An antibody Fv against an NHLP leader peptide family natural product

The starting design was an antibody Fv, a pair of variable domains, set against a mostly helical patch of an NHLP leader peptide family natural product from Acidobacteriota. The target sequence may represent just one domain. All structures and binding effects here were predicted by evaluating modelled interfaces, and none was measured.

Target: MVSERAFNEILLEILKDPDLKVVFEGNPRGFLRQRGIVVPDDVELRVHEDTARLRHIVIPYLEGPPPATVEELEERLARSASFA

Starting design: VH: QVQLTESGPGLVAPSQSLSITCTVSGFSLTDFGVHWVRQPPGKGLEWLVVIWTAGSAFYNSALKSRLSISKDNSKSQVFLKMNSLQTDDTAMYYCARIVRYGYWGQGTTLTVSS VL: DIELTQSPATLSVTPGDSVSLSCRASQSIKKLLHWYQQKSHESPRLLIKYGSELMSGIPSRFSGSGSGTDFTLSINSVETEDFGMYFCQQVYDLPLTFGGGTKLEIK

Predicted starting complex, target first:
């Protein structure tokens, strides 16, 4: 489980370093492993980069039936780890 | 106009330490990371370490216990240190910008000999 | 660490011949492979980036192909200035390893 702050520190580093971003985009699993973050082998990682004119909308994976209310959705999203 | 220039001691005795400096121009160390690569005489290229723009580093694991890298952004300088030198550390040492580009310094020769 | 295996180790040719140099990765590196030329007493010179993108100022007789694990540098009609060492490098994962090189020499 990776904290929001720990992941945001990684993002900040990537945003400041275009060459490091290439390495992360190429092999995110290896990149994260080097920082002590292990993603299970059966989880595929894909990196998508937003631009001023392109935004990626992520539909979350939630185990079990869909949430019945916005409040339930927000609670379930808050419990989700970034990945793994 | 991108230029990297290495400077170092040339000849060092075994068990001593290497300290070499990469001076860069034509770009800022706040925009690009710098890598060190070495090449023993007549042999291939061995990647050693990178220091990224934010100051984090990643070291070749075989050499990690002996290497350290740092930089001074305002002086446009990157510093490589290697401890406990042995004769098989004899090589040309390059600093480079190599992920999206292939800019290399001319290299500096280190000879480790008694 | 990702291992890059270059073959052949030495390639002896006559100017005018066309040649292909191989670089094989120990795992898929997508297209994140660079090709360098190194002449005696010189720094490496980037020829091809990302498998196939020819760098500005490099003659069009050089080309790169491949993806995944198998990559090829081709030189169409070798010139005398092309003799020297050729290295591949992956930029997929740290450490950014190099192949052992192929020496292109005059027959």
């Amino acid at each position: 489980m990776v904290s929001e702050r720990a992941f945001n520190e990684i993002l900040l580093e990537i945003l400041k370093d275009p060459d490091l971003k290439v390495v992360f985009e190429g092999n995110p699993r290896g990149f994260l492993r080097q920082r002590g973050i292990v993603v299970p082998d059966d989880v595929e990682l894909r990196v998508h980069e937003d631009t001023a004119r392109l935004r990626h909308i992520v539909i979350p994976y939630l185990e079990g039936p869909p949430p019945a209310t916005v409040e339930e959705l927000e609670e379930r999203l808050a419990r989700s780890a970034s990945f793994a | 106009q991108v230029q990297l220039t290495e400077s170092g001691p040339g000849l060092v005795a075994p068990s001593q330490s290497l300290s070499i400096t990469c001076t860069v121009s034509g770009f800022s160390l706040t925009d690009f990371g710098v890598h060190w690569v070495r090449q023993p005489p007549g042999k291939g290229l061995e990647w050693l370490v990178v220091i990224w723009t934010a100051g984090s580093a990643f070291y070749n694991s075989a050499l990690k216990s002996r290497l350290s890298i740092s930089k001074d952004n305002s002086k446009s300088q990157v510093f490589l240190k290697m401890n406990s030198l042995q004769t098989d550390d004899t090589a040309m040492y390059y600093c480079a910008r190599i992920v999206r580009y292939g800019y290399w310094g001319q290299g500096t020769t280190l000879t480790v000999s008694s | 660490d990702i291992e890059l295996t270059q073959s052949p180790a030495t390639l002896s040719v006559t100017p005018g011949d066309s040649v292909s140099l191989s670089c094989r990765a120990s795992q898929s590196i997508k297209k994140l492979l660079h090709w360098y030329q190194q002449k005696s007493h010189e720094s490496p010179r980037l020829l091809i980036k990302y498998g196939s993108e020819l760098m500005s100022g490099i003659p069009s007789r050089f080309s790169g192909s491949g993806s995944g694990t198998d990559f090829t540098l081709s030189i169409n009609s070798v010139e005398t200035e092309d003799f020297g060492m050729y290295f591949c490098q992956q930029v997929y994962d740290l450490p950014l390893t190099f192949g052992g090189g192929t020496k292109l020499e005059i027959k």

Numbering runs sequentially along each chain and follows no antibody convention. In CDR-H2, heavy-chain Trp52 lay against target Asp17, Asp19 and Leu20, Thr53 hydrogen-bonded to target Asp17 and the Lys16 backbone, Ser56 to target Glu13, and Phe58 rested on target Gln34. In CDR-H3, heavy-chain Val99 and Arg100 covered target Val22 and its neighbours, with Arg100 salt-bridged to target Asp19. Light-chain Lys30, Tyr92, Asp93 and Leu94 met target Gly26, Asn27 and Gln34. Each design was compared with the reference, the best design up to that point.

Swapping in light-chain Val91→Phe gave a stronger predicted binder. In CDR-L3, the valine had only grazed target Val23, whereas phenylalanine packed against target Val22. The larger ring probably buried nonpolar helix surface that valine could not reach. This design became the reference.

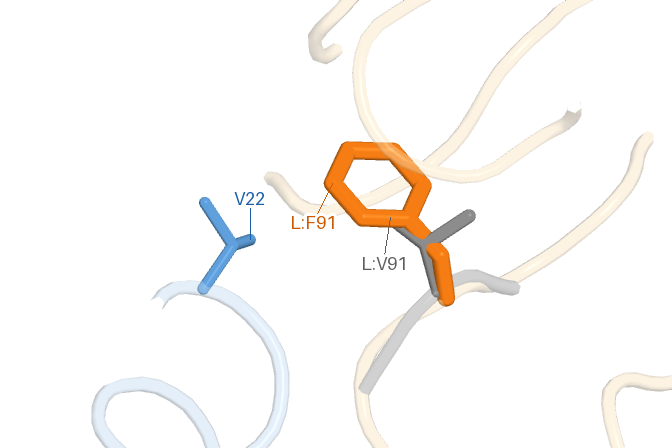
Light-chain Val91→Phe beside target Val22, with the old side chain gray, the new one orange and target residues blue. Only one of the repeated predictions is pictured each time, with dashes for its possible hydrogen bonds; a bond that most other predictions lack is treated as absent in the text.

Light-chain Leu32→Tyr had a neutral influence on predicted binding. This CDR-L1 position went from brushing target Gly26 to lying against both Val22 and Gly26, but light-chain Leu94 lost its packing on target Gln34. Gain and loss may have cancelled, and the reference stayed.

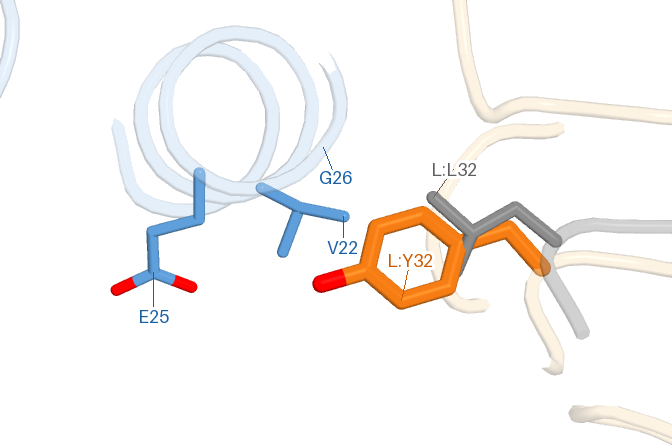
Light-chain Leu32→Tyr with target Val22, Glu25 and Gly26.

Once heavy-chain Asp31→Asn + light-chain Asp93→Ser + light-chain Leu94→Asp were made, the predicted grip was far looser. The design could not be placed reliably, so its new contacts were unknown. Heavy-chain Asp31 had been peripheral, but light-chain Asp93 had hydrogen-bonded to target Asn27 and Gln34, and Leu94 had packed on Gln34. A shorter side chain and a relocated charge may have disrupted that corner.

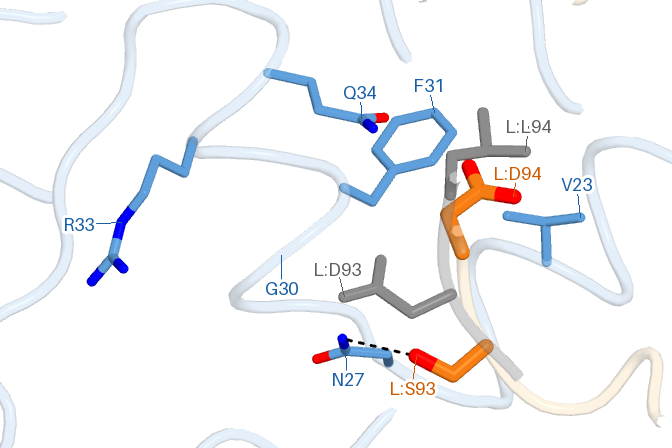
Light-chain Asp93→Ser + Leu94→Asp with target Asn27, Gln34 and nearby residues.

Introducing heavy-chain Asp31→Glu + light-chain Tyr92→Val left an about equally good predicted binder. The glutamate stayed marginal, near target Lys16 and Pro18. Valine still covered target Gly26 but lost the tyrosine's contact with Asn27 and its bond to the Gly26 backbone. Elsewhere, light-chain Lys30 and Leu94 lost contacts while heavy-chain Trp52 reached target Val23. The tyrosine seemed dispensable here, but the reference stayed.

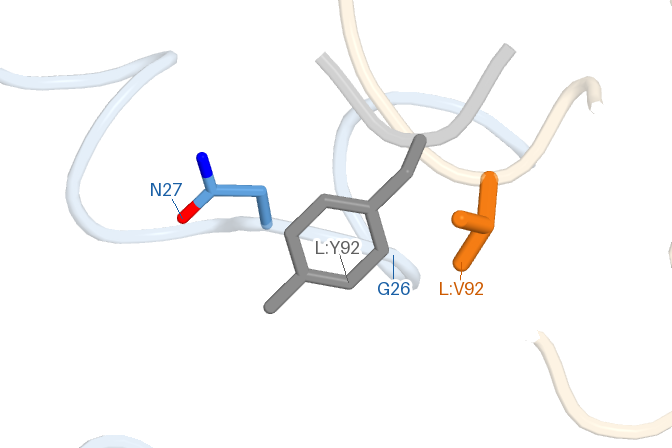
Light-chain Tyr92→Val with target Gly26 and Asn27.

Heavy-chain Trp52→His + light-chain Tyr50→Met + light-chain Asp93→Arg strongly disfavored predicted binding, and no dependable arrangement emerged. Histidine offered less surface than the tryptophan had laid over target Asp19 and Leu20, while arginine reversed the charge facing target Asn27 and Gln34. Light-chain Tyr50 had only skimmed target Val22. No single replacement could be blamed.

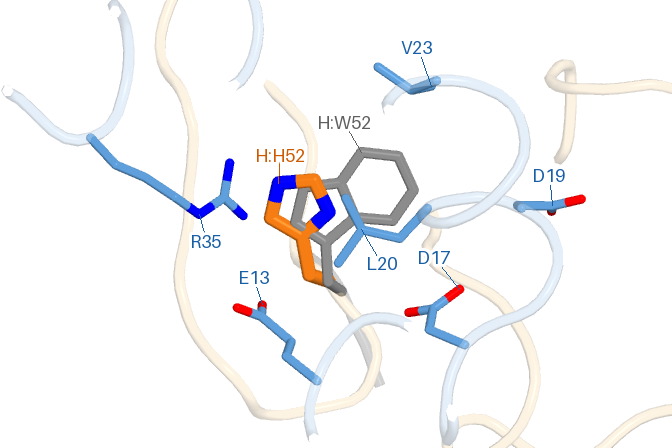
Heavy-chain Trp52→His, laid onto the earlier design's pose, with target Asp19, Leu20 and nearby residues.

With heavy-chain Thr30→Phe + light-chain Tyr92→Ile + light-chain Leu94→Tyr in place, the binder was expected to hold far more loosely, and its position was uncertain. Heavy-chain Thr30 had sat at the rim near target Lys16. Since light-chain position 92 had tolerated valine, a similar branched residue, the more likely trouble was a bulky ring at that rim or against target Gln34.

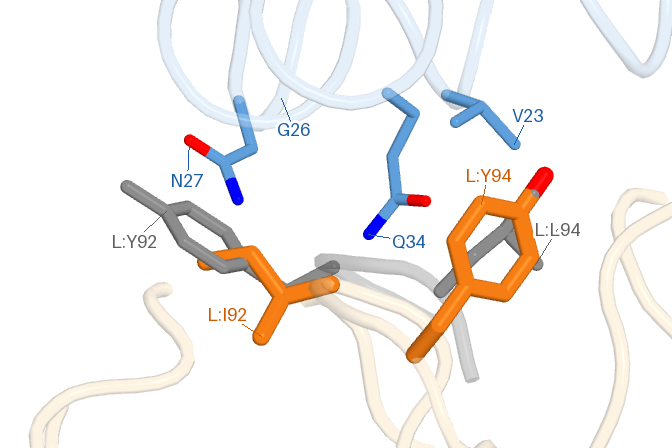
Light-chain Tyr92→Ile + Leu94→Tyr with target Val23, Gly26, Asn27 and Gln34.

Swapping in heavy-chain Trp52→Asn + Thr53→Ile + Phe58→Tyr produced a far weaker predicted binder, with no trustworthy model of the complex. Asparagine removed the ring that had covered target Leu20, and isoleucine lacked the hydroxyl that suited threonine to target Asp17. Tyrosine added a hydroxyl near target Gln34. Together they plausibly changed too much of the CDR-H2 surface.

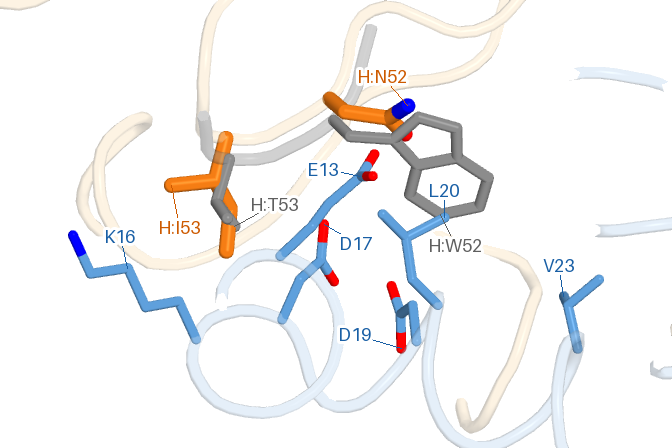
Heavy-chain Trp52→Asn + Thr53→Ile with target Asp17, Leu20 and nearby residues.

Heavy-chain Arg100→Leu + light-chain Tyr92→Lys + light-chain Leu94→Tyr weighed heavily against predicted binding, and the placement remained unresolved. Leucine could not keep the salt bridge to target Asp19, and lysine put a flexible charge where a ring had covered target Gly26 and Asn27. Light-chain Tyr94 had now appeared in two much poorer designs, though never alone.

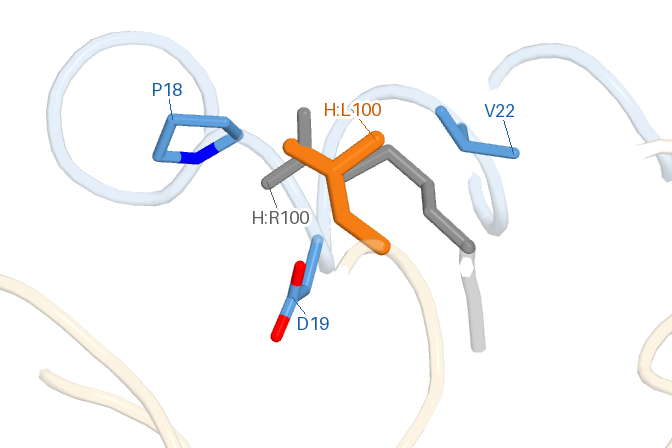
Heavy-chain Arg100→Leu with target Pro18, Asp19 and Val22.

Once heavy-chain Thr53→Lys + Ser56→Thr + Phe58→Ile were made, the modelled hold was far looser and no clear binding position remained. The original residues had engaged target Asp17, Glu13 and Gln34, respectively. Lysine complements aspartate in charge, but may have been too long for the space threonine occupied. Losing the Phe58 ring could have mattered just as much.

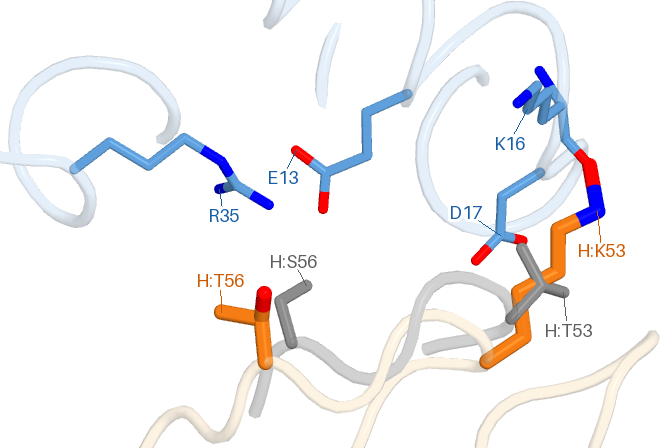
Heavy-chain Thr53→Lys + Ser56→Thr with target Glu13, Lys16, Asp17 and Arg35.

Introducing heavy-chain Arg100→Ser + light-chain Leu32→Tyr gave a stronger predicted binder. Serine gave up the salt bridge and the packing on target Pro18 and Val22, but hydrogen-bonded to target Asp19 through side chain and backbone. Heavy-chain Phe32 now settled on target Pro18 and Asp19, perhaps using the vacated room, and the new tyrosine covered target Val22 and Gly26. Heavy-chain Val99 and light-chain Asp93 lost some packing. Because the tyrosine alone had been neutral, the gain appeared to require the serine, by itself or in partnership. This design became the reference.

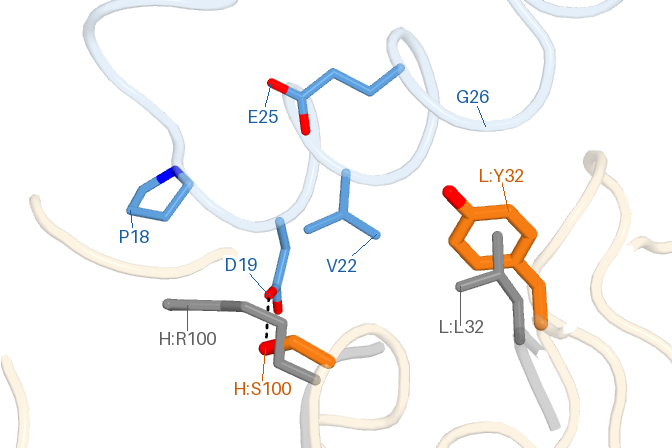
Heavy-chain Arg100→Ser + light-chain Leu32→Tyr with target Pro18, Asp19, Val22, Glu25 and Gly26.

Heavy-chain Trp52→Thr + heavy-chain Ser100→Ala + light-chain Tyr92→Trp disfavored predicted binding. Threonine left target Asp19 and Leu20 and merely brushed Glu13, alanine lost serine's bonds to Asp19, and heavy-chain Thr53 lost its bonds to target Lys16 and Asp17. The new tryptophan kept the packing on target Gly26 and Asn27 and added a backbone bond to Asn27. That gain, with others at heavy-chain Phe58 and light-chain Tyr32, apparently could not offset the losses around Asp19.

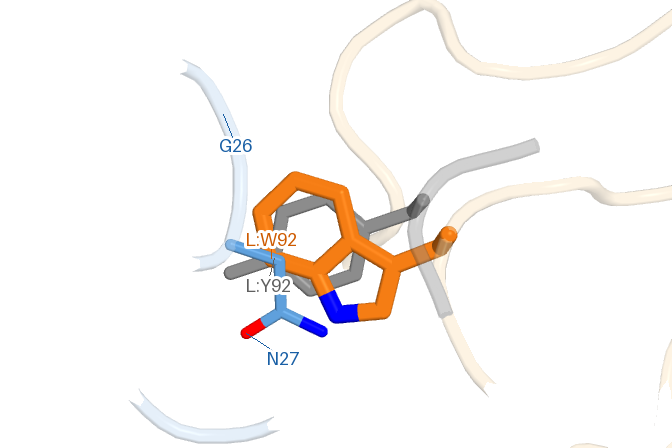
Light-chain Tyr92→Trp with target Gly26 and Asn27.

With light-chain Tyr50→Phe + Phe91→Arg + Tyr92→Glu in place, the predicted grip was far looser, and the complex could not be modelled with confidence. The first replacement removed only a peripheral hydroxyl. The others put charges where rings had covered target Val22, Gly26 and Asn27, probably a poor match for this uncharged surface.

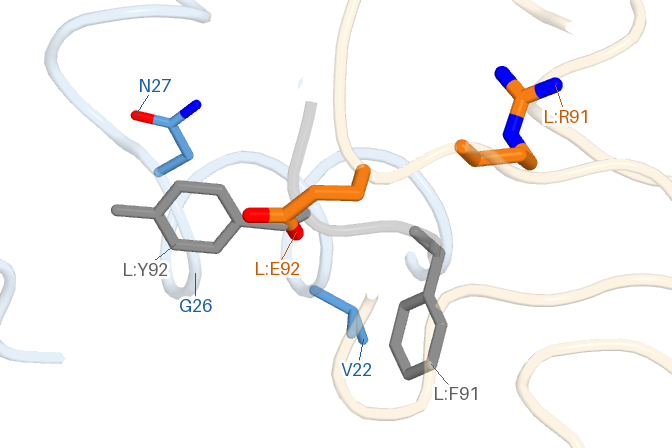
Light-chain Phe91→Arg + Tyr92→Glu with target Val22, Gly26 and Asn27.

Swapping in heavy-chain Ser56→Gly left predicted binding about as good as before. The hydrogen bond to target Glu13 disappeared, and glycine made no lasting contact. That bond evidently contributed little, as is common when water can substitute for a partner. The reference stayed.

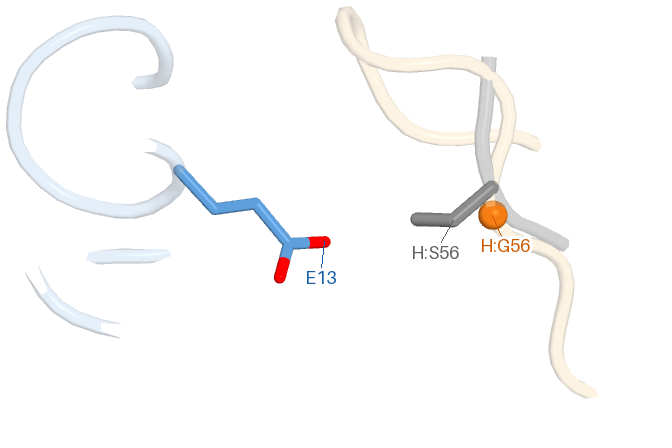
Heavy-chain Ser56→Gly with target Glu13.

Heavy-chain Trp52→Tyr had an essentially neutral predicted effect. Tyrosine still covered target Leu20 but no longer Asp19. Heavy-chain Thr53 lost its bonds to target Lys16 and Asp17, while heavy-chain Phe58 reached target Arg35 and light-chain Tyr32 bonded to the target backbone at Val22 and Gly26. The same shifts had accompanied the design with threonine at position 52, so the lost Thr53 bonds alone probably did not explain that decline. The reference again stayed.

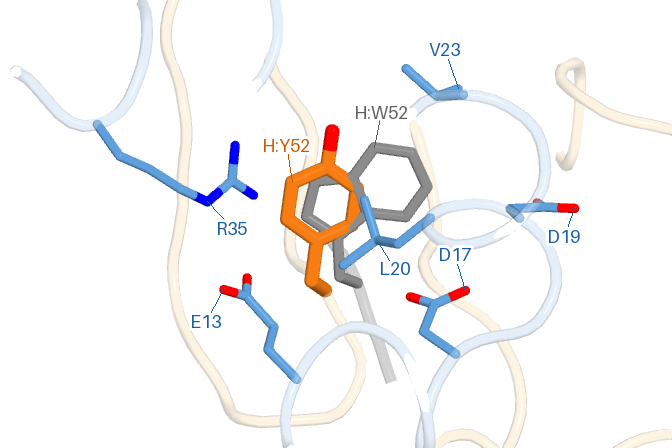
Heavy-chain Trp52→Tyr with target Asp19, Leu20 and nearby residues.

Once heavy-chain Phe32→Tyr + heavy-chain Ala54→Leu + light-chain Leu96→Phe were made, the binder was predicted to grip more tightly. Tyrosine preserved the packing on target Pro18 and Asp19, and the light-chain phenylalanine made a faint new contact with target Val23. Where alanine had scarcely reached target Glu13, leucine lay across Leu12, Glu13 and Lys16, whose side chains all offer nonpolar carbon. This was the clearest structural gain, although no replacement was tested separately. All three were carried forward.

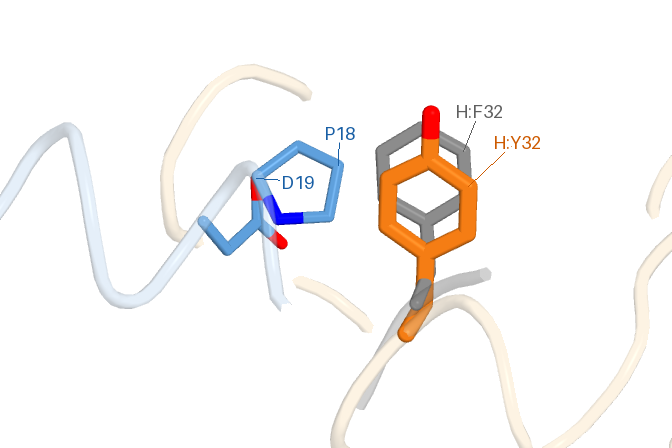
Heavy-chain Phe32→Tyr with target Pro18 and Asp19.

That design was the best overall, with a confidently modelled interface and far better predicted binding than the start. It carried heavy-chain Phe32→Tyr + Ala54→Leu + Arg100→Ser and light-chain Leu32→Tyr + Val91→Phe + Leu96→Phe. Its light-chain Asp93 also formed a salt bridge with target Arg33.

Final design: VH: QVQLTESGPGLVAPSQSLSITCTVSGFSLTDYGVHWVRQPPGKGLEWLVVIWTLGSAFYNSALKSRLSISKDNSKSQVFLKMNSLQTDDTAMYYCARIVSYGYWGQGTTLTVSS VL: DIELTQSPATLSVTPGDSVSLSCRASQSIKKYLHWYQQKSHESPRLLIKYGSELMSGIPSRFSGSGSGTDFTLSINSVETEDFGMYFCQQFYDLPFTFGGGTKLEIK

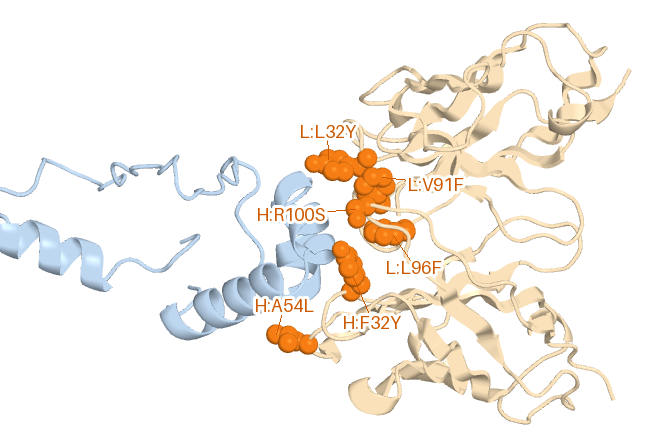
The whole final complex, with the target pale blue, the binder pale orange and side chains that differ from the start as orange spheres.

Taken together, the predictions favored nonpolar cover on the target's helices and compact polar partners for its aspartates. Phenylalanine at light-chain 91, against target Val22, was the only gain traced to a single replacement. The best combination also had tyrosine at light-chain 32 over target Gly26, a ring at heavy-chain 32 over target Pro18, serine at heavy-chain 100 beside target Asp19, and leucine at heavy-chain 54 near target Leu12. Heavy-chain 52 appeared to need a large aromatic, tryptophan or tyrosine, over target Leu20, while the hydroxyl at heavy-chain 56 was optional.

The predictions also favored keeping heavy-chain Thr53 at target Asp17, and heavy-chain Phe58 and light-chain Asp93 and Leu94 around target Gln34. They argued against charges at light-chain 91 and 92 and against smaller polar residues at heavy-chain 52. These cautions came from combined replacements, so they mark risky changes without establishing the cost of each.